# Side-chain swaps in an antibody Fv against a bacterial GIY-YIG protein

A lone cysteine, followed directly by a proline, sits at one edge of the site examined here on a bacterial GIY-YIG domain-containing protein. Around it lie strands and helices rich in lysine. All structures and outcomes below are computational predictions, untested by experiment.

Target sequence: MGKKIKRRDNYFVYIVKCPNNFFYTGYTSNLAKRIKRHNSGHGAKYLRGKLPVKLVFAKQYRNYKNALIEERRVKKLTRREKKRMILAYKKKKIN

Starting Fv: VH: EVQLVESGAEVKKPGASVKVSCKASGYTFTDYIIHWVRQAPGQRLEWMGWIYTGSGTTKYSQKFQDRVTITRDTSASTAYMELSSLRSEDTAIYYCARNEWVFFYSANIIFDETKIYWGQGTLVTVSS VL: QSALTQPASVSGSPGQSITISCTGTSSDVEDSDDVSWFQQHPGKAPKLMLYDVYFRPSGVSSRFSGSKSGNTASLTISGLQAEDEADYYCSSSEFFGLGVFGGGTKLTVL

Structure prediction before any mutation:
Amino acid sequence: MGKKIKRRDNYFVYIVKCPNNFFYTGYTSNLAKRIKRHNSGHGAKYLRGKLPVKLVFAKQYRNYKNALIEERRVKKLTRREKKRMILAYKKKKIN
Amino acid sequence: EVQLVESGAEVKKPGASVKVSCKASGYTFTDYIIHWVRQAPGQRLEWMGWIYTGSGTTKYSQKFQDRVTITRDTSASTAYMELSSLRSEDTAIYYCARNEWVFFYSANIIFDETKIYWGQGTLVTVSS
Amino acid sequence: QSALTQPASVSGSPGQSITISCTGTSSDVEDSDDVSWFQQHPGKAPKLMLYDVYFRPSGVSSRFSGSKSGNTASLTISGLQAEDEADYYCSSSEFFGLGVFGGGTKLTVL
């Protein structure tokens, strides 16, 4: 099969935190635009009634397929596992 | 430049209500949360609640939930806090505050920063 | 219905390090990364010194640092200076750095 999807340099798997401390995992090519769209109420249906959201994790991928695989994996993580992953990324900013 | 300008000082009797306004400028009003925080003379800071101005969704502290109502008028870029059934213990400076969370992304690491913008405070005096 | 406990006062001499503690429940501290610290000088609005336990906003001196262990978050001020004399509040953040406040700690610089 030939390539059907245009290659991009910026594919992000991300987690946002809701006011009631729920997490939502998503995928986007533009973090800022996606978060703004969520907070305007025109994003994910799951987030209705849970706005506004705060971006707490993002990881960039150059390969679309790898980003999609990772997004699916992260969505299945428990809340505790997501919290560990978020903390590890936040601590890397200290170093 | 982000600014929050609160209404003037109020003198009230016990049992009355007060409504403090917080007029916002320098940003898109509907994109952010506004918090209300008070401080009685010589006392600790007390968080009262927040409003998401885009939807009007509110959350109140348990202490104040029966007496506080937080609203907004998007056409006036103004948030309001109304406290009812006033007591002498409600004498305090009432602050509105808008926080901003910004992020940037480099080398697979999120970098973020929080900023908080405060109103000048509104003194509400409750005396018999 | 959280209560955050801080010591009423702490003191130190110029150049020393001091630590202010903030103890709450597991939902306030151990299970949450949303603890903030505020500095307040008399007659002024509070200033955010730390957010998310560890992180300084731009313009806050690296002399201010944060940590947590179990249900206790801590603010450490190194190289203590006269202008550090103020009231310090922790907050278990409801969202974006504000929420339930501790009782406050008066820092005296001797």

Binder residues carry H: (heavy) or L: (light), target residues have no prefix, and numbering runs sequentially along each chain. Each candidate is built on and compared with the parent, the best design so far.

## 1. H:Trp101Phe, H:Tyr105Ser, H:Ile110Val

In CDR-H3, H:Trp101 rests against Lys54 and Leu55, H:Tyr105 against Phe12 and Gln60, and H:Ile110 against Leu55 and Ala58. Swap in these smaller residues and the binder is predicted to bind much like the parent, which stays. H:Phe101 grazes Val53, while the other two disengage. The lost contacts do not explain the unchanged outcome.

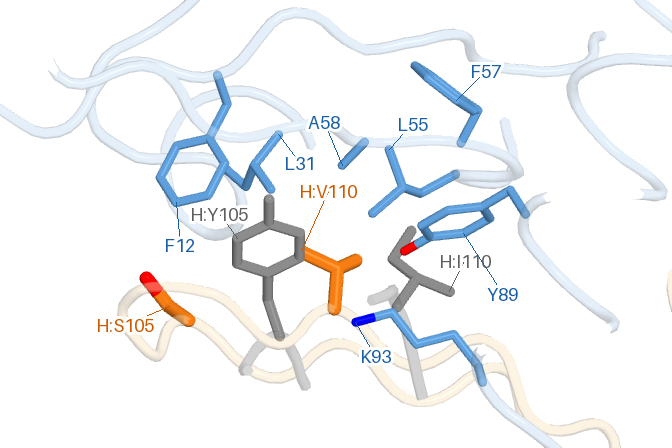
H:Ile110Val and H:Tyr105Ser with Phe12, Leu55 and Ala58, showing old side chains in gray, new ones in orange and target residues in blue. Dashes in these pictures mark polar contacts in a single prediction; the text goes by what most predictions agree on, which may be fewer bonds.

## 2. H:Tyr105Met, H:Ile109Gln, L:Phe96Asn

H:Tyr105 touches Phe12 and hydrogen-bonds to the Gln60 backbone, H:Ile109 meets Lys93, and L:Phe96 in CDR-L3 meets Lys54. With these swaps, predicted binding is essentially unaffected, and the parent stays. The replacements make little contact, but the Fv repositions and H:Phe111 gains Tyr89 and Lys90, possibly compensating.

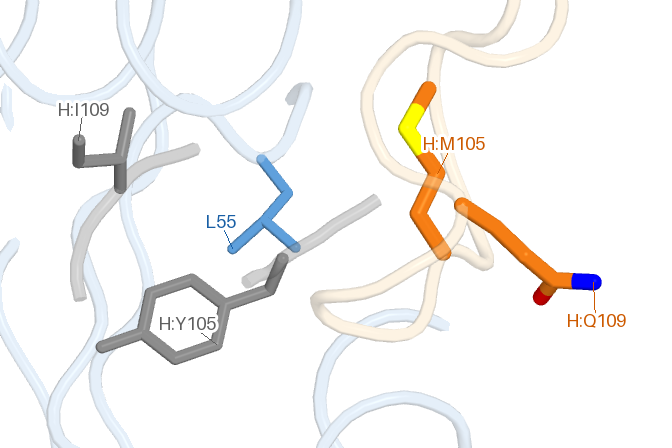
H:Tyr105Met and H:Ile109Gln with Leu55, the old binder overlaid on the new pose.

## 3. H:Phe111Tyr, L:Glu30Asp, L:Tyr54Met

H:Phe111 lies against Lys93, L:Glu30 in CDR-L1 has no lasting partner, and L:Tyr54 in CDR-L2 covers Leu87 and Lys91. Carrying these swaps, the binder is predicted to be stronger and becomes the parent. H:Tyr111 disengages, L:Asp30 forms a backbone hydrogen bond with Lys83, and L:Met54 reaches Ile94. H:Phe103 gains Ile35 and H:Tyr105 gains Leu31, so better hydrophobic seating of CDR-H3 may be responsible.

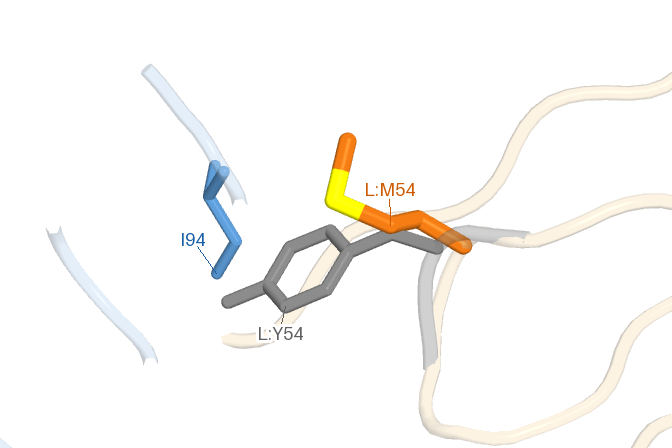
L:Tyr54Met with Ile94, the old binder overlaid on the new pose.

## 4. H:Ile109Val, H:Asp112Glu, L:Asp28Tyr, L:Asp31Phe

H:Ile109 touches Lys93, with which H:Asp112 forms a salt bridge. L:Asp28 is unengaged, and L:Asp31 brushes Arg79 and Lys83. In terms of predicted binding, this set is a step backward. The longer H:Glu112 bridges both Lys54 and Lys93, but the new aromatics find almost nothing, and the Fv moves, parting H:Trp101 from Leu55. Removing acids beside a basic surface is a plausible cost.

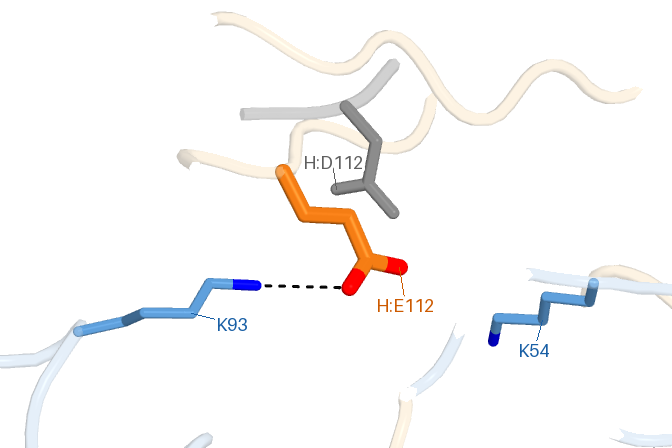
H:Asp112Glu with Lys54 and Lys93.

## 5. H:Tyr105Trp, L:Asp30Met, L:Phe95Trp

H:Tyr105 contacts Phe12, Leu31 and Ala58, L:Asp30 bonds through its backbone to Lys83, and L:Phe95 covers Cys18, Pro19 and Pro52. Swap in these bulkier residues and the modelled binder ends up weaker. L:Trp95 spreads from Lys17 to Lys54, but H:Trp105 only skims Gln60 and L:Met30 detaches. The larger rings may push the Fv out of register.

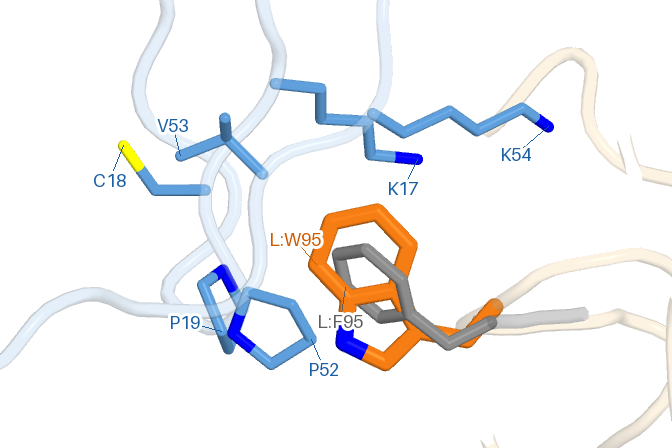
L:Phe95Trp with Lys17, Cys18, Pro19 and Lys54.

## 6. L:Asp34Phe, L:Phe95Ser

L:Asp34 lies loosely near Lys17, Lys54 and Lys90, while L:Phe95 covers Cys18 and both prolines. On the matter of this pair, predicted binding suffers. L:Phe34 leans on Lys17, L:Ser95 hardly reaches Pro19, and the displaced CDR-H3 loses contacts with Leu55 and Ala58. New salt bridges elsewhere apparently cannot offset the lost packing.

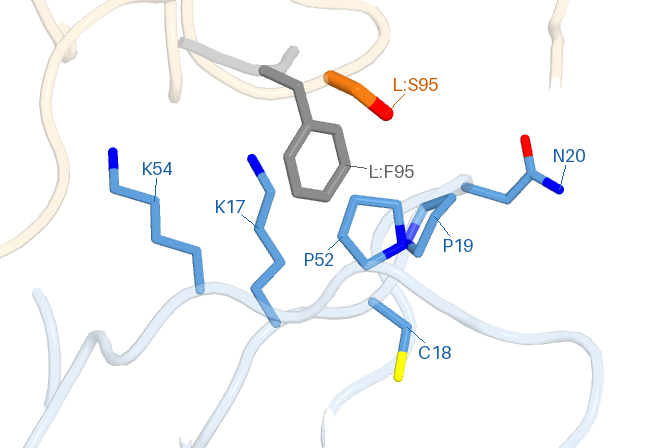
L:Phe95Ser with Cys18, Pro19 and Pro52.

## 7. H:Phe103Gly, L:Asp28Ser

H:Phe103 occupies the hydrophobic patch of Leu31, Ala32, Ile35 and Leu55, whereas L:Asp28 has no partner. Carrying these swaps, the binder is expected to be weaker than the parent. Neither replacement engages, the Fv moves, and H:Tyr105 leaves Phe12 and Leu31. Glycine probably both empties the patch and loosens the loop.

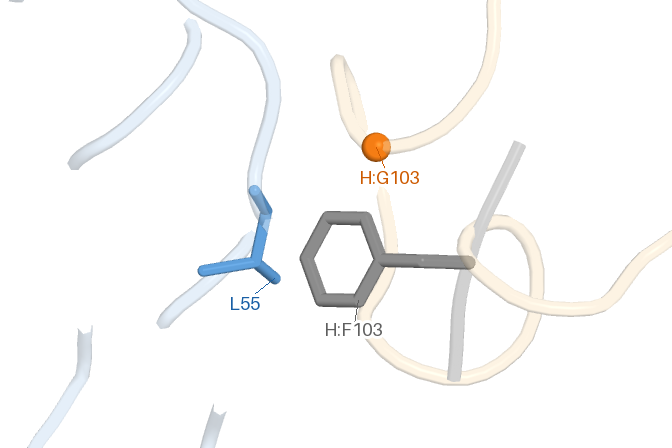
H:Phe103Gly with Leu55, the old binder overlaid on the new pose.

## 8. L:Asp31Leu, L:Glu94Thr, L:Phe95Ser

L:Asp31 brushes Arg79 and Lys83, L:Glu94 skims Pro19, and L:Phe95 covers Cys18 and the prolines. In terms of computed binding, the trio falls behind the parent. Only L:Thr94 stays near the target, and as the Fv resettles, H:Phe103 loses Ala32 and Ile35. The light chain may help hold this parent's CDR-H3 in place.

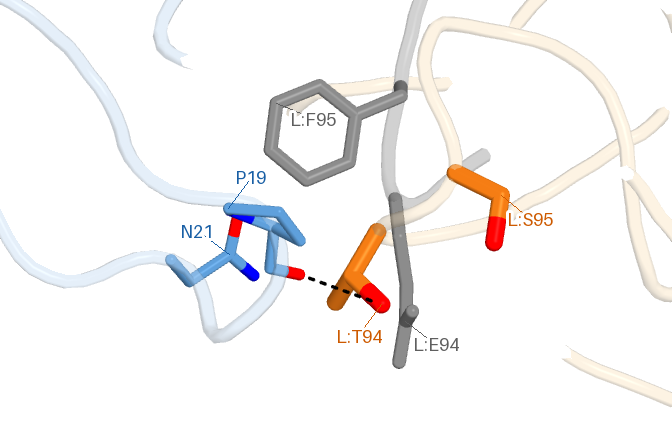
L:Phe95Ser and L:Glu94Thr with Pro19 and Asn21, the old binder overlaid on the new pose.

## 9. H:Tyr105Ser, L:Glu94Thr, L:Phe95Ser

H:Tyr105 contacts Phe12, Leu31 and Ala58, while L:Glu94 and L:Phe95 face Pro19. Swap in the small polar residues and the binder ends up with weaker predicted binding. L:Ser95 hydrogen-bonds to the Cys18 backbone, but H:Ser105 merely grazes Ala32, and the moved Fv loses contacts with Leu55. Shedding both rings seems too costly for this parent.

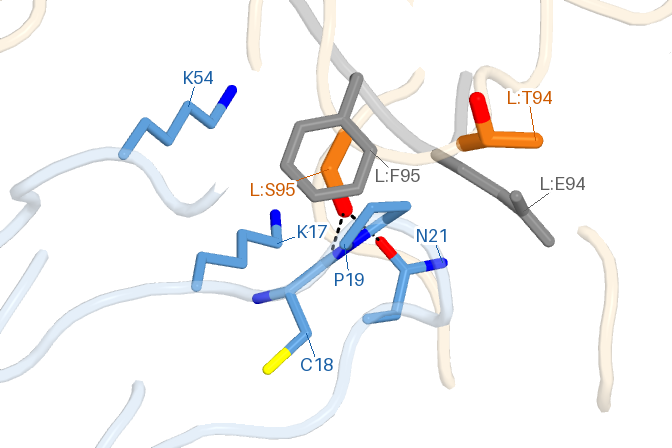
L:Phe95Ser and L:Glu94Thr with Cys18, Pro19 and Asn21, the old binder overlaid on the new pose.

## 10. H:Trp101Asp, H:Phe103Ile, L:Asp52Tyr, L:Phe95Gln

H:Trp101 rests on Lys54 and Leu55, H:Phe103 fills the Leu31 patch, L:Asp52 hovers near Lys90 and Lys93, and L:Phe95 covers Pro19. Here, predicted binding suffers severely. The Fv cannot be placed reliably, so no new contacts can be read. Making the aromatic sites H:101 and L:95 polar may contribute, but no swap is isolated.

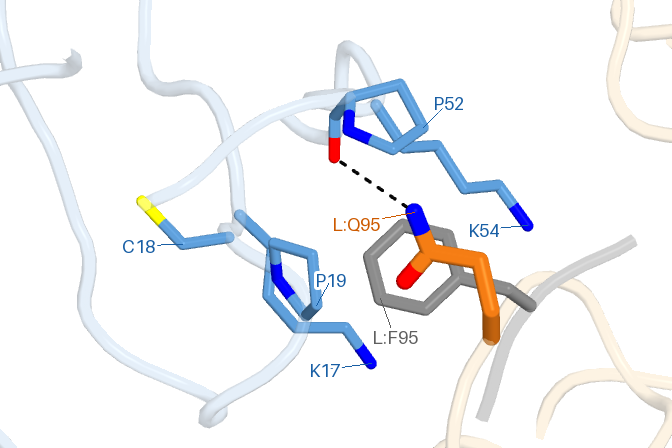
L:Phe95Gln with Cys18, Pro19 and Pro52.

## 11. H:Asp31Asn, H:Phe103Ile, H:Ile110Pro, H:Asp112Thr

H:Asp31 in CDR-H1 is unengaged, H:Phe103 fills the Leu31 patch, H:Ile110 lies along Leu55 to Phe57 and Tyr89, and H:Asp112 pairs with Lys93. Carrying these swaps, the binder is predicted to be far stronger and becomes the parent.

In a new pose, H:Ile103 holds the same patch and H:Asn31 brushes Asn39. H:Pro110 reaches Phe12, Leu31 and Ala58 while keeping the backbone hydrogen bond to Tyr89. H:Thr112 meets Lys54 and hydrogen-bonds to the Leu55 backbone. Proline may stiffen the loop in a shape that fits, though credit belongs to the set.

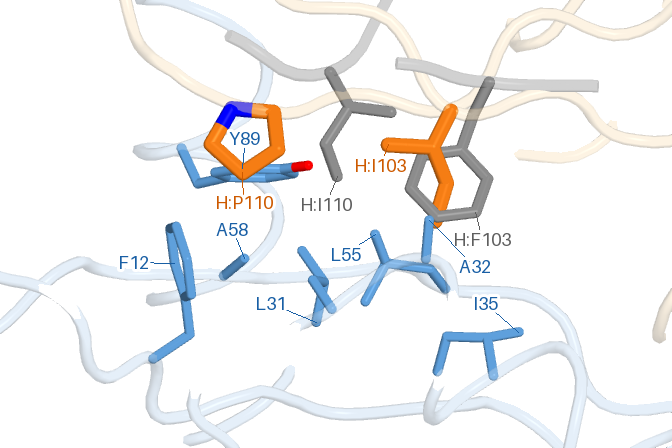
H:Ile110Pro and H:Phe103Ile with Phe12, Leu31, Leu55 and Tyr89.

## 12. L:Val29Pro, L:Phe95Ser

L:Val29 in CDR-L1 has no partner, while L:Phe95 spans Lys17 to Pro19 and Pro52 to Lys54. In terms of predicted binding, the pair is an improvement and yields the new parent. L:Ser95 lets go and L:Pro29 grazes Leu87, but L:Asp28 now pairs with Lys83, and L:Asp30 meets Lys83 and Arg84. Proline may present these acids to the basic helix. L:Phe95Ser appeared earlier in weaker candidates, so its effect seems to depend on context.

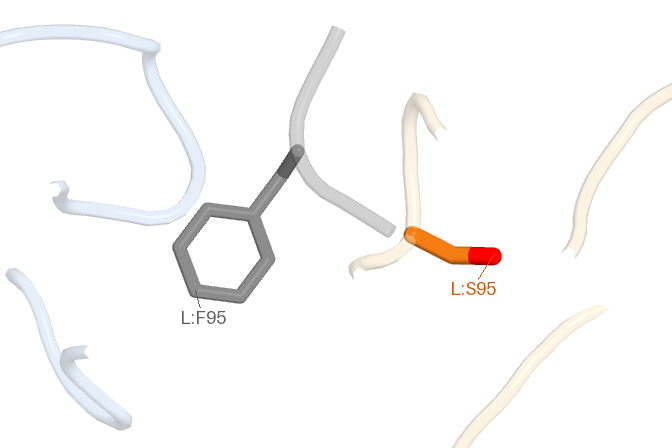
L:Phe95Ser, the old binder overlaid on the new pose, with no target residue near enough to draw.

## 13. H:Tyr52Ile, H:Tyr105Trp, L:Phe55Leu

H:Tyr52 in CDR-H2 hydrogen-bonds to the Asn39 backbone and touches Pro52. H:Tyr105 meets Phe12, and L:Phe55 lies across Lys90 and Lys93. Swap in these three and the modelled binder ends up much weaker. H:Trp105 keeps Phe12, while H:Ile52 moves to Leu51 and L:Leu55 to Ile94. Isoleucine has no hydroxyl to offer Asn39, and the displaced Fv also loses the bond from H:Tyr111 to Tyr89, both likely costs.

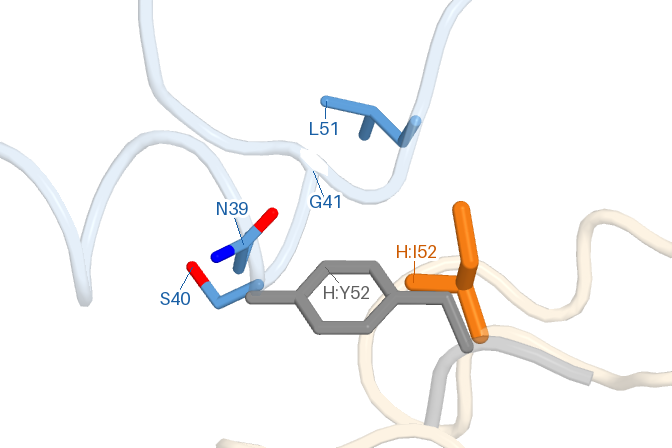
H:Tyr52Ile with Asn39 and Leu51, the old binder overlaid on the new pose.

## 14. H:Tyr111Asp, L:Asp30Gln, L:Phe96Asp

H:Tyr111 contacts Tyr89 and Lys93 and hydrogen-bonds to their backbones. L:Asp30 forms a salt bridge with Arg84, and L:Phe96 covers Cys18 and Pro19. On the matter of these swaps, predicted binding collapses, with no dependable placement of the Fv. Even on a basic target, acids probably cannot replace rings that supply packing, and the Arg84 partner is neutralized too.

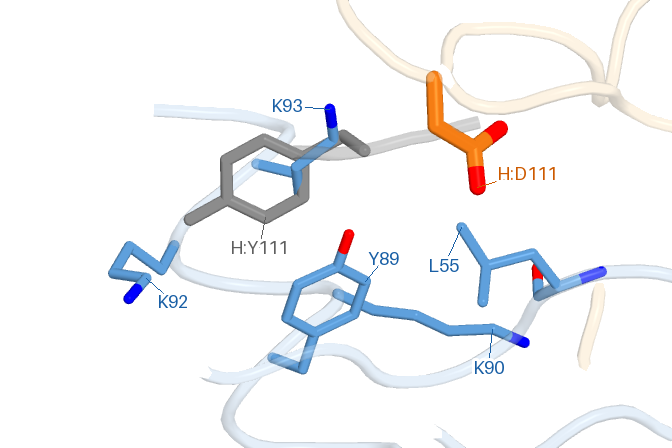
H:Tyr111Asp with Tyr89 and Lys93.

## 15. H:Asn108His, H:Pro110Leu

H:Asn108 skims Gln60, while H:Pro110 sits against Phe12 and Leu31. Carrying both swaps, the binder is expected to be far weaker than the parent. H:His108 disengages. H:Leu110 keeps proline's contacts and adds Ala58, yet H:Ile103 loses Leu31 and Ala32, suggesting that loop shape matters more than added bulk.

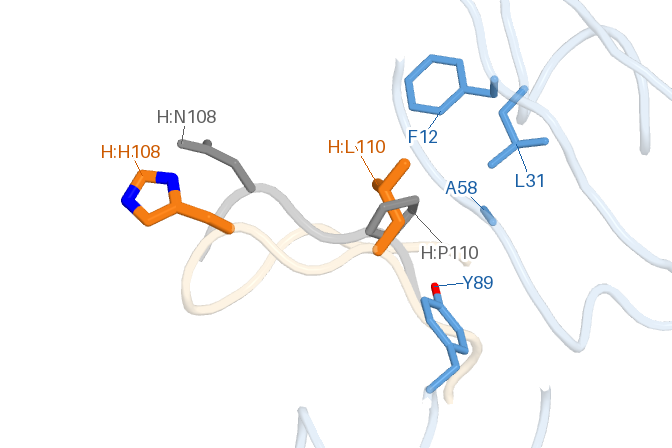
H:Pro110Leu and H:Asn108His with Phe12, Leu31, Ala58 and Tyr89.

## 16. H:Lys59Leu, H:Ile103Phe, H:Asn108His, L:Asp28Tyr

H:Lys59 grazes Pro19, H:Ile103 contacts Leu31, Ala32 and Leu55, H:Asn108 skims Gln60, and L:Asp28 pairs with Lys83. In terms of computed binding, this set is a large step backward. H:Phe103 adds Ile35, but L:Tyr28 forfeits the salt bridge and H:Thr112 loses its bond to Leu55, both plausible costs. H:Asn108His, shared with candidate 15, may also contribute, although its slight contacts do not show how.

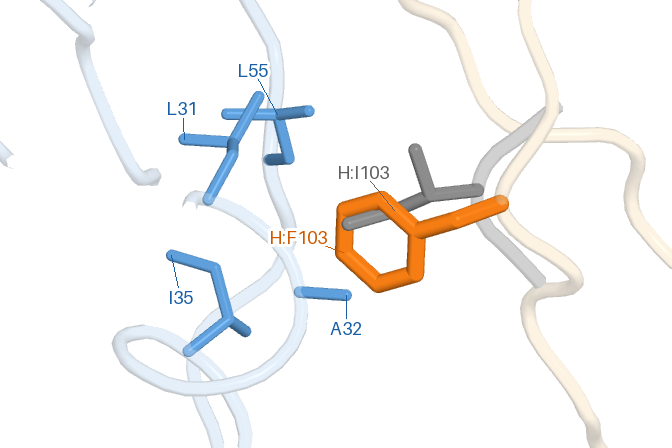
H:Ile103Phe with Leu31, Ala32, Ile35 and Leu55.

## 17. L:Ser32Trp, L:Met54Phe

L:Ser32 touches Leu87 and makes a backbone hydrogen bond with Lys90, against which L:Met54 also rests. Swap in the two aromatics and the binder is predicted to bind about like the parent, which stays. L:Trp32 keeps Leu87 without the hydrogen bond, and L:Phe54 keeps Lys90. This helix face seems to tolerate bulk without rewarding it.

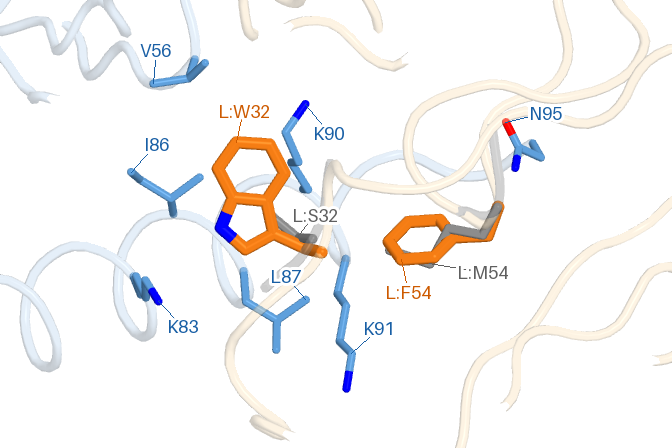
L:Met54Phe and L:Ser32Trp with Leu87 and Lys90.

## What the target wants from a binder

The best design is candidate 12, which accumulates the swaps of candidates 3, 11 and 12. Its interface is modelled with confidence, and its predicted binding is far stronger than that of the starting Fv.

Final Fv: VH: EVQLVESGAEVKKPGASVKVSCKASGYTFTNYIIHWVRQAPGQRLEWMGWIYTGSGTTKYSQKFQDRVTITRDTSASTAYMELSSLRSEDTAIYYCARNEWVIFYSANIPYTETKIYWGQGTLVTVSS VL: QSALTQPASVSGSPGQSITISCTGTSSDPDDSDDVSWFQQHPGKAPKLMLYDVMFRPSGVSSRFSGSKSGNTASLTISGLQAEDEADYYCSSSESFGLGVFGGGTKLTVL

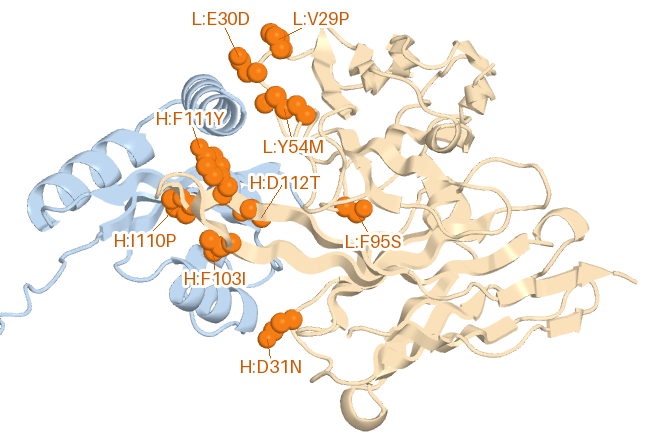
The final complex, with the target pale blue, the binder pale orange and side chains that differ from the start as orange spheres.

The predictions favor a CDR-H3 that fits the hydrophobic surface around Phe12, Leu31 and Leu55, with isoleucine at H:103 and proline at H:110. They also favor hydrogen bonds to the target's backbone, from H:Tyr52 to Asn39, H:Tyr111 to Tyr89 and Lys93, and H:Thr112 to Leu55. Aromatics at H:50, H:101 and L:96 cover the region around Pro19 and Pro52.

On the light chain, the favored design sets aspartates at L:28, L:30 and L:31 against Lys83 and Arg84, with proline at L:29 between them. L:Asp33 pairs with Lys17, and L:Asp52 with Lys54 and Lys90.

The predictions disfavor sets that strip these acids, replace the rings at H:101, H:111 or L:96 with aspartate, empty H:103, remove H:Pro110, or introduce H:Trp105 or H:His108. Because every candidate combines swaps, these preferences are inferred from groups of changes.